Scientist: This site mixes exposed hydrocarbon with positive charge, along a helix and a strand edge. How does a nanobody cover such a surface without stranding its polar groups? The target is a bacterial DUF5615 domain-containing protein.

Target sequence: MQFLLDSCISSFAVRDLRSANYNALWIPEGGEDPGDEVIMRRALDENLILVTADKDFGELIFIYNKPHPAIIRLVDIPAKDQGKILLRLIEKHKDILEKKVIITVDRYRVRIRINE

Starting nanobody: QVQLVESGGGSVQAGGSLRLSCAASGKISDSDAAGWFRQAPGKEREGVAALLLALGFIYYADSVKGRFTVSLDNAKNTVYLQMNSLKPEDTALYYCAALNGYSYSVADPSDYQYWGQGTQVTVSA

Here is the predicted structure of the unmutated complex.
């Protein structure tokens, strides 16, 4: 499994994933943020799991029906907690992360959608 | 199968404290969430406090924040609700509940599969 973390995901999450021996690419390390459509296309083309806290990806997927990678969306998760939450989500859901799944998590709920 | 048995309910004056216990027959830490709901006469069952065991978060209803504390004792396989600074509005039948699921909201009773029989808490003015 390889991950692409967008600019709204903290460096704590990047560190935690890499320390757990996951391949994690972080958008800020590649210069300026290229925008949501470019990020989604890269994740699709390179078979990366997209990790974001950005609500705008939902518009591209659900309103415009754009093709999407597997996505983990962290909502209202403190920066210092993002890494440990990601690791727990990956361990619990590794079997479905091979699919075009959208996992949305906040402090009170987990929502999983599987798109074909 | 997880069986849940609540205890520790009773009558107390306003400002008092009670501790509810929920003993589980199965290993409660294997659940995705476990916690407490309450139902007052004529009202809907509402979430009070819950442990998101898979993610490590704790939920509290706004009405109980700072007064109630939920916790798990893994060795005793028991979920606790410490209730301090009790008010007459806290009078209700209190239920322990647990859930397993891929998608859930921790405060939504319809997402919970396992329920205790309830323990009555009565707070007099």
């Amino acid at each position: 499994m390889q991950f692409l973390l967008d600019s709204c995901i903290s460096s704590f999450a990047v560190r935690d994933l890499r320390s757990a021996n996951y391949n994690a690419l972080w958008i800020p390390e590649g210069g300026e943020d290229p925008g949501d459509e470019v990020i989604m296309r890269r994740a699709l083309d390179e078979n990366l799991i997209l990790v974001t806290a950005d609500k705008d990806f939902g518009e591209l997927i659900f309103i415009y029906n754009k093709p999407h990678p597997a996505i983990i969306r962290l909502v209202d998760i403190p920066a210092k907690d993002q890494g440990k939450i990601l690791l727990r989500l990956i361990e619990k859901h590794k079997d479905i992360l091979e699919k075009k799944v959208i996992i949305t998590v906040d402090r009170y709920r987990v929502r999983i959608r599987i798109n074909e | 199968q997880v069986q849940l048995v609540e205890s520790g309910g009773g009558s107390v004056q306003a400002g008092g404290s009670l501790r509810l216990s929920c003993a589980a027959s199965g290993k409660i830490s294997d659940s995705d969430a476990a916690g407490w709901f309450r139902q007052a006469p004529g009202k809907e069952r509402e979430g009070v406090a819950a442990l998101l065991l898979a993610l490590g978060f704790i939920y509290y209803a706004d009405s109980v924040k700072g007064r109630f504390t939920v916790s798990l004792d893994n060795a005793k396989n028991t979920v606790y609700l410490q209730m301090n600074s009790l008010k007459p509005e806290d009078t209700a039948l209190y239920y322990c509940a647990a859930l397993n699921g891929y998608s859930y909201s921790v405060a939504d009773p319809s997402d919970y599969q396992y329920w205790g029989q309830g323990t009555q808490v009565t707070v007099s003015a």

Colleague: All structures and effects here come from computation, not experiment. Numbering runs sequentially along each chain, with no antibody scheme. Every trial is compared with the reference, the best design so far, and substitutions always refer to the binder.

Scientist: Take tyrosine 102 to aspartate, in CDR3. The ring rests against target His93 and Ile112.

Colleague: The variant is predicted to bind more tightly and becomes the reference. Asp102 keeps both contacts, and binder Gly101 gains a backbone hydrogen bond to target Lys92. An acid probably suits these basic surroundings.

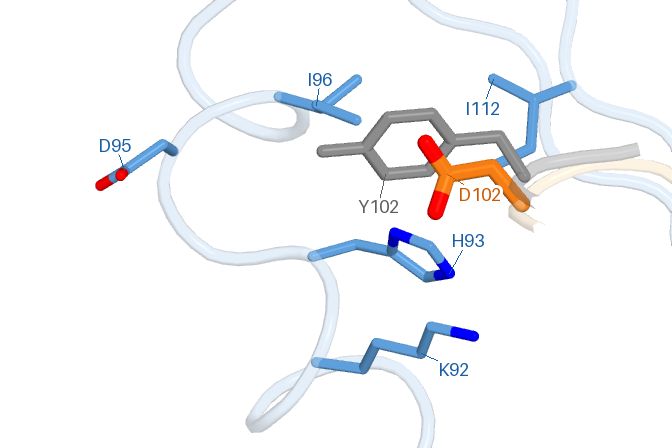
Tyrosine 102 to aspartate near target Lys92, His93 and Ile112, with the old side chain gray, the new one orange and target residues blue. These views use one predicted model apiece and draw its polar contacts as dashes; the text counts only contacts that most of the models share.

Scientist: What about serine 105 to glycine? The serine lies against target Arg109.

Colleague: Predicted binding is about the same, so the reference stands. Glycine only grazes that region, suggesting the serine contributes little.

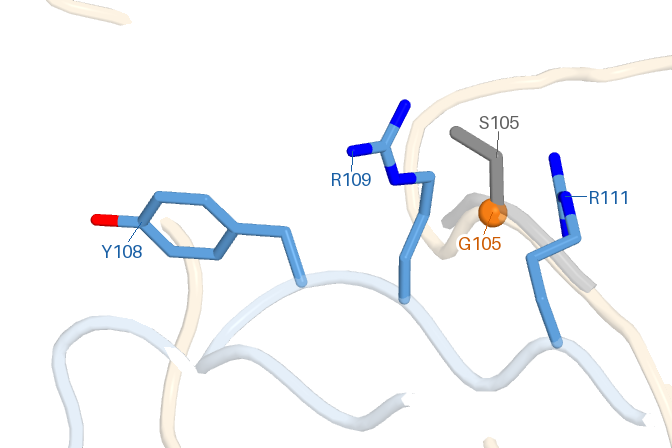
Serine 105 to glycine beside target Tyr108, Arg109 and Arg111.

Scientist: Now alanine 54 to leucine, glycine 101 to alanine and tyrosine 104 to phenylalanine. In CDR2, Ala54 skims target Arg88. Gly101 bonds to target Lys92, while Tyr104 packs and pairs backbones with target Val110.

Colleague: Together they are predicted to bind more tightly, and all three enter the reference. Leu54 covers target Lys92 and makes a backbone hydrogen bond to Arg88. Ala101 and Phe104 keep the old contacts, Phe104 adding a backbone bond to target Arg111. Extra nonpolar burial may help, but this trial cannot divide the credit.

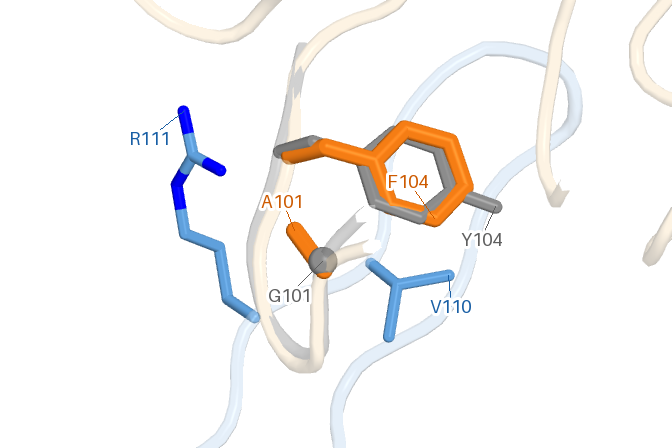
Tyrosine 104 to phenylalanine and glycine 101 to alanine, with target Val110 and Arg111.

Scientist: And aspartate 102 to isoleucine? The aspartate sits against target His93.

Colleague: This is predicted to bind more weakly. Isoleucine loses that contact, and the backbone bonds from binder Leu54 and Ala101 disappear. A branched hydrocarbon seems ill suited to this polar corner.

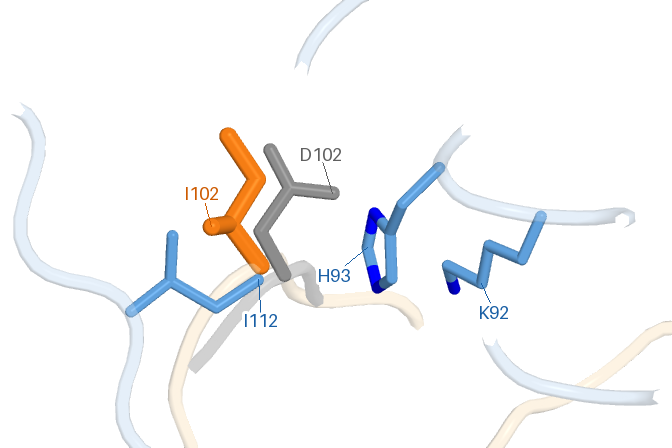
Aspartate 102 to isoleucine near target Lys92, His93 and Ile112.

Scientist: In CDR2, consider leucine 52 to lysine. The leucine meets target Tyr108.

Colleague: Weaker binding is predicted. Lysine retains Tyr108 and bonds to the target backbone at Asp106 and Arg109, but binder Leu54 and Leu55 shift their contacts. Those bonds may not repay the cost of burying a charge.

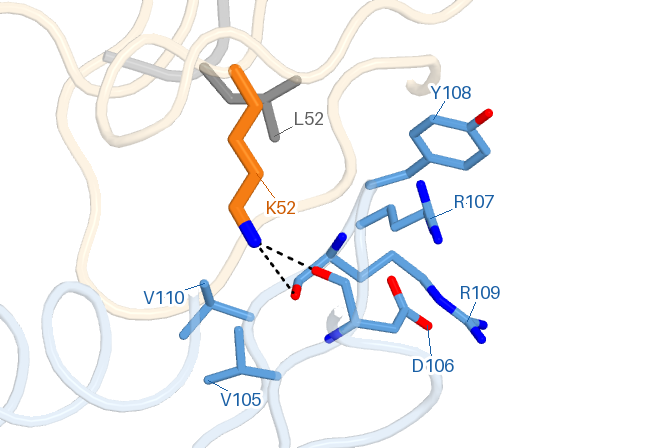
Leucine 52 to lysine beside target Asp106, Tyr108 and Arg109.

Scientist: How does serine 103 to glutamate fare? The serine touches target Arg111 and hydrogen-bonds to the Ile112 backbone.

Colleague: The prediction is essentially unchanged, and serine stays. Glutamate preserves both interactions and adds packing with Ile112, apparently to no net benefit.

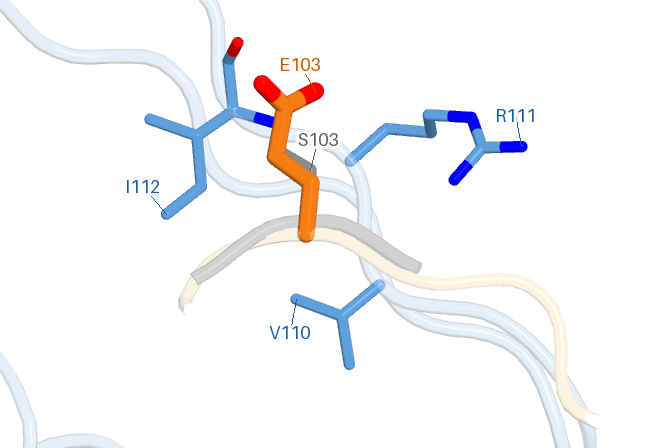
Serine 103 to glutamate by target Arg111 and Ile112.

Scientist: And serine 103 to glutamine, from those same contacts?

Colleague: It is predicted to bind about as well, leaving the reference in place. Both interactions survive again, so the bond probably matters more than the charge.

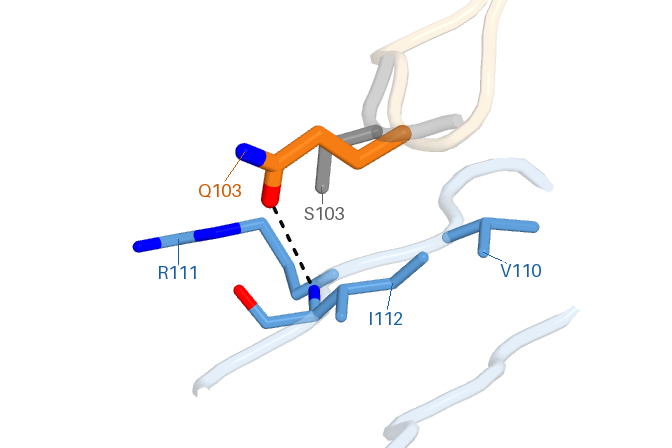
Serine 103 to glutamine by target Arg111 and Ile112.

Scientist: Next are aspartate 32 to tyrosine, leucine 53 to alanine and leucine 55 to histidine. Asp32, in CDR1, salt-bridges target Lys92, and Leu53 brushes target Arg88. Leu55 bonds through its backbone to Arg88 and covers target Val105 and Val110.

Colleague: The set is predicted to bind far more weakly. Tyr32, Ala53 and His55 all find hydrogen bonds, but the salt bridge goes and His55 leaves target Val110. Either loss could contribute.

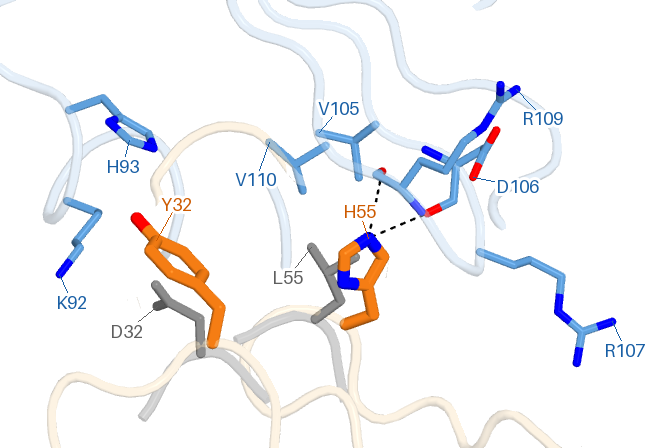
Leucine 55 to histidine and aspartate 32 to tyrosine, with target Lys92, His93, Val105 and Val110.

Scientist: Suppose we combine leucine 55 to valine, serine 103 to glutamate and aspartate 111 to tryptophan. Leu55 covers the two target valines, Ser103 bonds to target Ile112, and binder Asp111 hardly reaches target Arg111.

Colleague: Predicted binding is much weaker. Val55 trades the valines and its Arg88 bond for target Ile85, and Trp111 finds no stable contact. Glu103 was harmless alone, so suspicion falls on the other two.

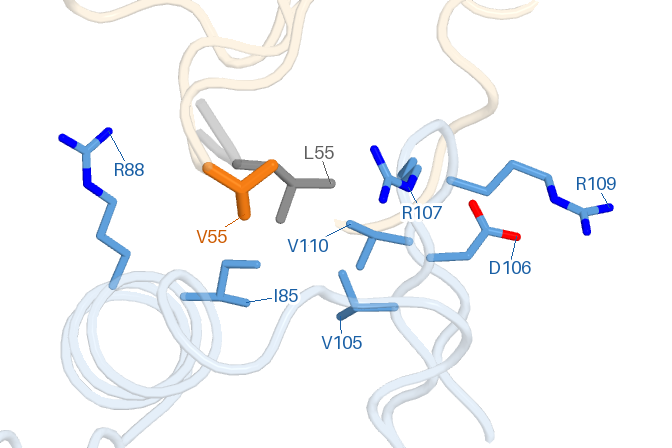
Leucine 55 to valine among target Ile85, Arg88, Val105 and Val110.

Scientist: What of leucine 54 to alanine alone? The leucine lies on target Lys92 and bonds to Arg88.

Colleague: The reversal is predicted to bind more weakly. The backbone bond remains, but the Lys92 packing is gone and binder Leu55 slips off target Val110. Leucine's bulk therefore seems useful, perhaps by covering the lysine's hydrocarbon stem.

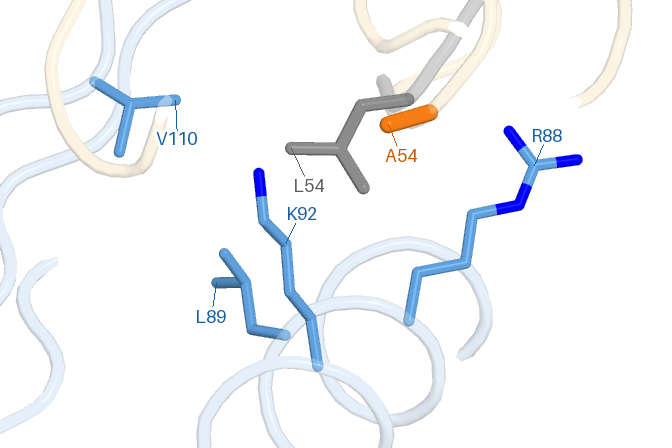
Leucine 54 to alanine near target Arg88, Lys92 and Val110.

Scientist: Then aspartate 32 to serine, aspartate 102 to threonine and serine 103 to glycine? The originals engage target Lys92, His93 and Ile112, respectively.

Colleague: The prediction is weaker binding. Thr102 gains a backbone bond to target His93, but the Lys92 salt bridge and the Ile112 bond vanish. Those losses plausibly outweigh the gain.

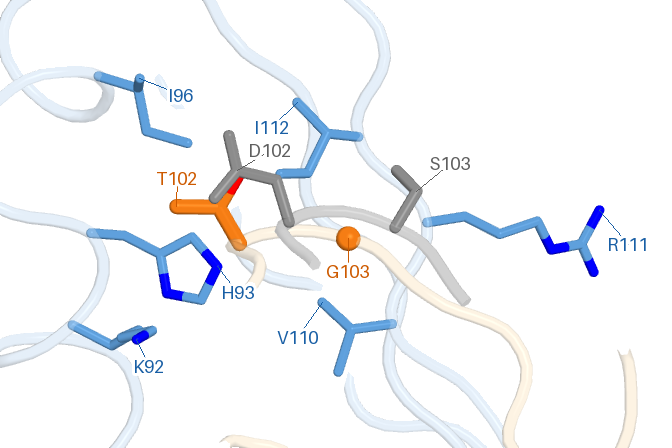
Aspartate 102 to threonine and serine 103 to glycine, with target His93, Arg111 and Ile112.

Scientist: Take leucine 53 to glutamine, leucine 54 to isoleucine and glycine 56 to serine. Leu54 holds target Arg88 and Lys92, while the others only skim Arg88.

Colleague: This combination is predicted to bind more weakly. Ser56 bonds to target Arg88, but Ile54 loses its own bond there, and Gln53 remains peripheral. Branching or losing glycine's flexibility might distort the loop.

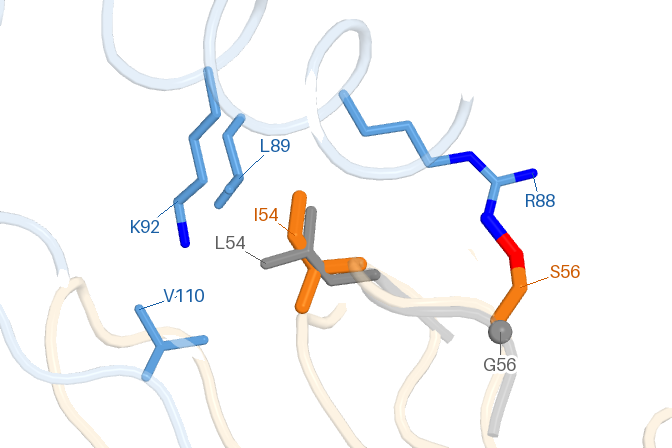
Leucine 54 to isoleucine and glycine 56 to serine near target Arg88 and Lys92.

Scientist: How about leucine 54 to glutamate, leucine 55 to valine and serine 103 to aspartate? The leucines cover target Lys92, Val105 and Val110, and the serine touches Arg111.

Colleague: Far weaker binding is predicted. Glu54 and Asp103 form salt bridges with target Arg88 and Arg111, yet both leucines' packing is lost, as is binder Leu52's contact with target Tyr108. Exposed ion pairs are probably poor compensation for buried hydrocarbon.

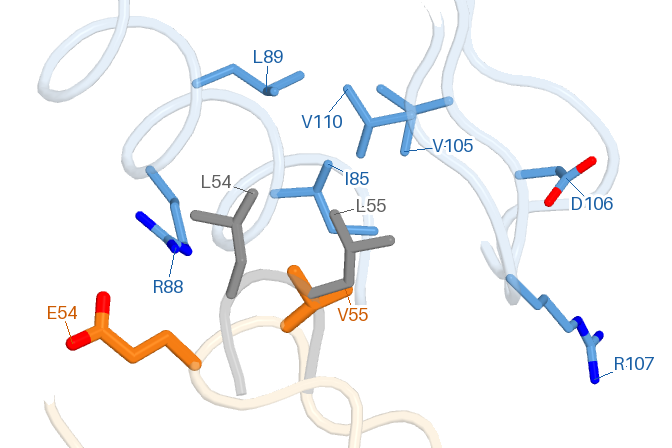
Leucine 55 to valine and leucine 54 to glutamate, with target Ile85, Arg88, Val105 and Val110.

Scientist: And serine 103 to tyrosine, where serine meets target Arg111 and the Ile112 backbone?

Colleague: It is predicted to bind much more weakly. The ring touches Arg111, but the Ile112 bond and binder Phe104's bond to Arg111 both break. Unlike the flexible glutamate and glutamine, a rigid ring may disrupt the strand-edge fit.

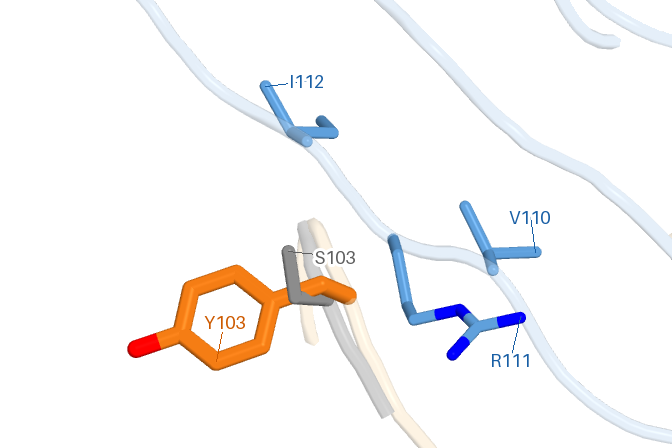
Serine 103 to tyrosine by target Arg111 and Ile112.

Scientist: Consider phenylalanine 57 to tryptophan. This CDR2 ring nestles among target Ile77, Pro78, Asp81, Ile85 and Arg107.

Colleague: Predicted binding becomes far weaker. Tryptophan keeps all but Asp81, while binder Leu55 loses target Val110 and Phe104 loses its Arg111 bond. The larger ring may displace the binder, though the contacts hardly explain so large a drop.

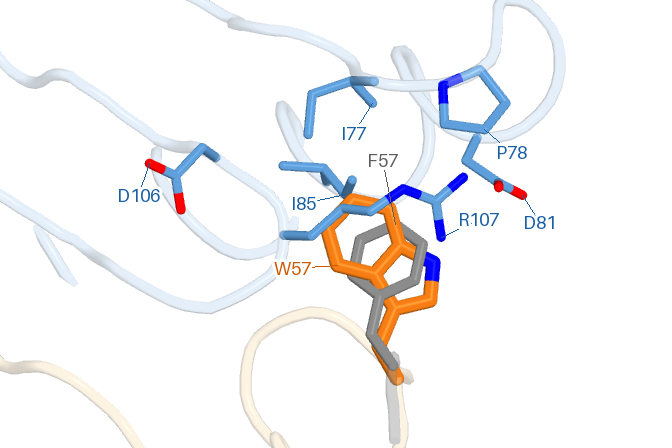
Phenylalanine 57 to tryptophan among target Ile77, Pro78, Asp81, Ile85 and Arg107.

Scientist: Now aspartate 32 to tryptophan, phenylalanine 57 to glutamate and aspartate 102 to leucine. Phe57 fills that pocket, and the aspartates meet target Lys92 and His93.

Colleague: These are predicted to bind far more weakly. Trp32 and Leu102 still touch the target, but the Lys92 salt bridge is lost. Glu57 gives up the pocket's packing for a salt bridge to target Arg107, likely one cost among several.

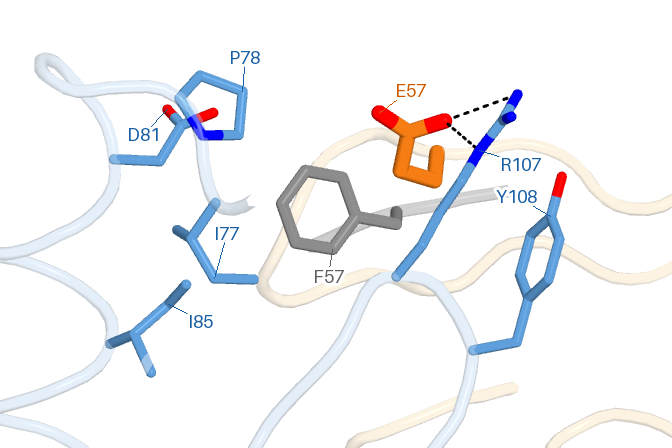
Phenylalanine 57 to glutamate among target Ile77, Ile85 and Arg107.

Scientist: What about aspartate 32 to glutamine, leucine 55 to glutamate and alanine 101 to tyrosine? Asp32 and Ala101 hold target Lys92, and Leu55 covers the target valines.

Colleague: Much weaker binding is expected. Gln32 and Glu55 make only glancing contact, and Tyr101 has no lasting partner. Releasing Lys92 and placing an acid by a nonpolar patch could both hurt.

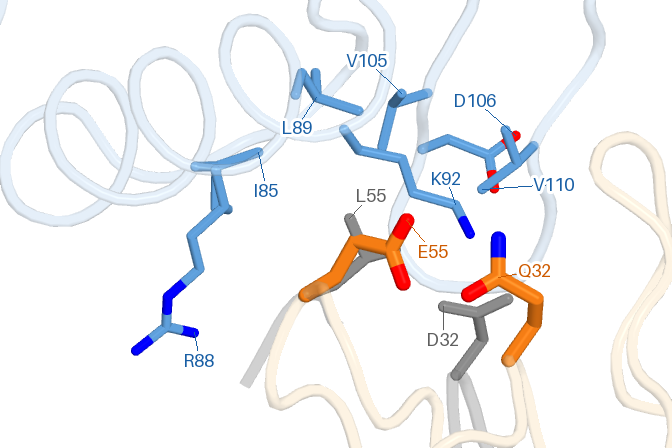
Leucine 55 to glutamate and aspartate 32 to glutamine, with target Lys92, Val105 and Val110.

Scientist: And phenylalanine 104 to glutamine? The ring lies on target Val110, with backbone bonds to Val110 and Arg111.

Colleague: It is predicted to bind far more weakly. No reliable arrangement of the complex emerges, so its contacts are unknown. The ring may be needed to anchor the strand pairing.

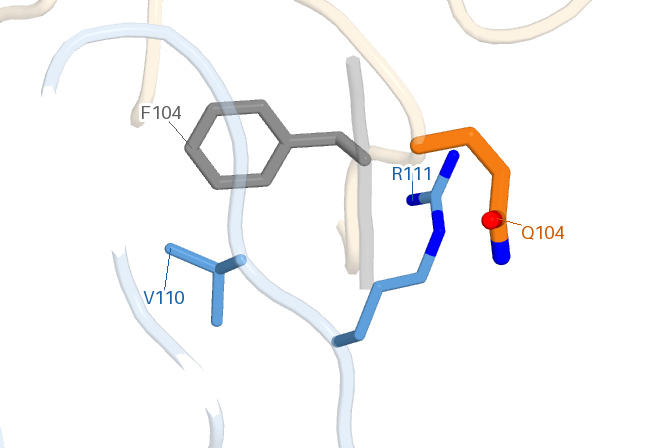
Phenylalanine 104 to glutamine, overlaid on the reference pose, beside target Val110 and Arg111.

Scientist: Which design comes out best overall?

Colleague: The one carrying Leu54, Ala101, Asp102 and Phe104. It is predicted to bind far more tightly than the start, with a confidently modelled interface.

Final sequence: QVQLVESGGGSVQAGGSLRLSCAASGKISDSDAAGWFRQAPGKEREGVAALLLLLGFIYYADSVKGRFTVSLDNAKNTVYLQMNSLKPEDTALYYCAALNADSFSVADPSDYQYWGQGTQVTVSA

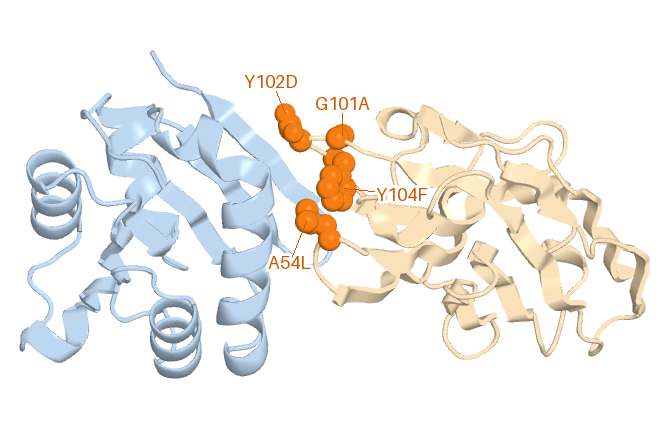
The whole final complex, with the target pale blue, the binder pale orange and side chains that differ from the start as orange spheres.

Scientist: So what does this target want from a binder?

Colleague: The predictions favor nonpolar side chains of the right size: binder Leu52 on target Tyr108, Leu54 on Lys92, Phe57 between Ile77 and Ile85, and Phe104 on Val110. Binder Phe104 and Val106 also pair backbones with the target strand.

On the binder's polar side, they favor aspartate at 102 and a small or flexible hydrogen-bonding residue at 103, while 105 tolerates glycine. Binder Leu55 and Asp32 look worth keeping, though they were only replaced in combinations. Avoid bulky rings at 103, a larger ring at 57, and charged or polar replacements for the nonpolar anchors, even when they offer new hydrogen bonds or salt bridges.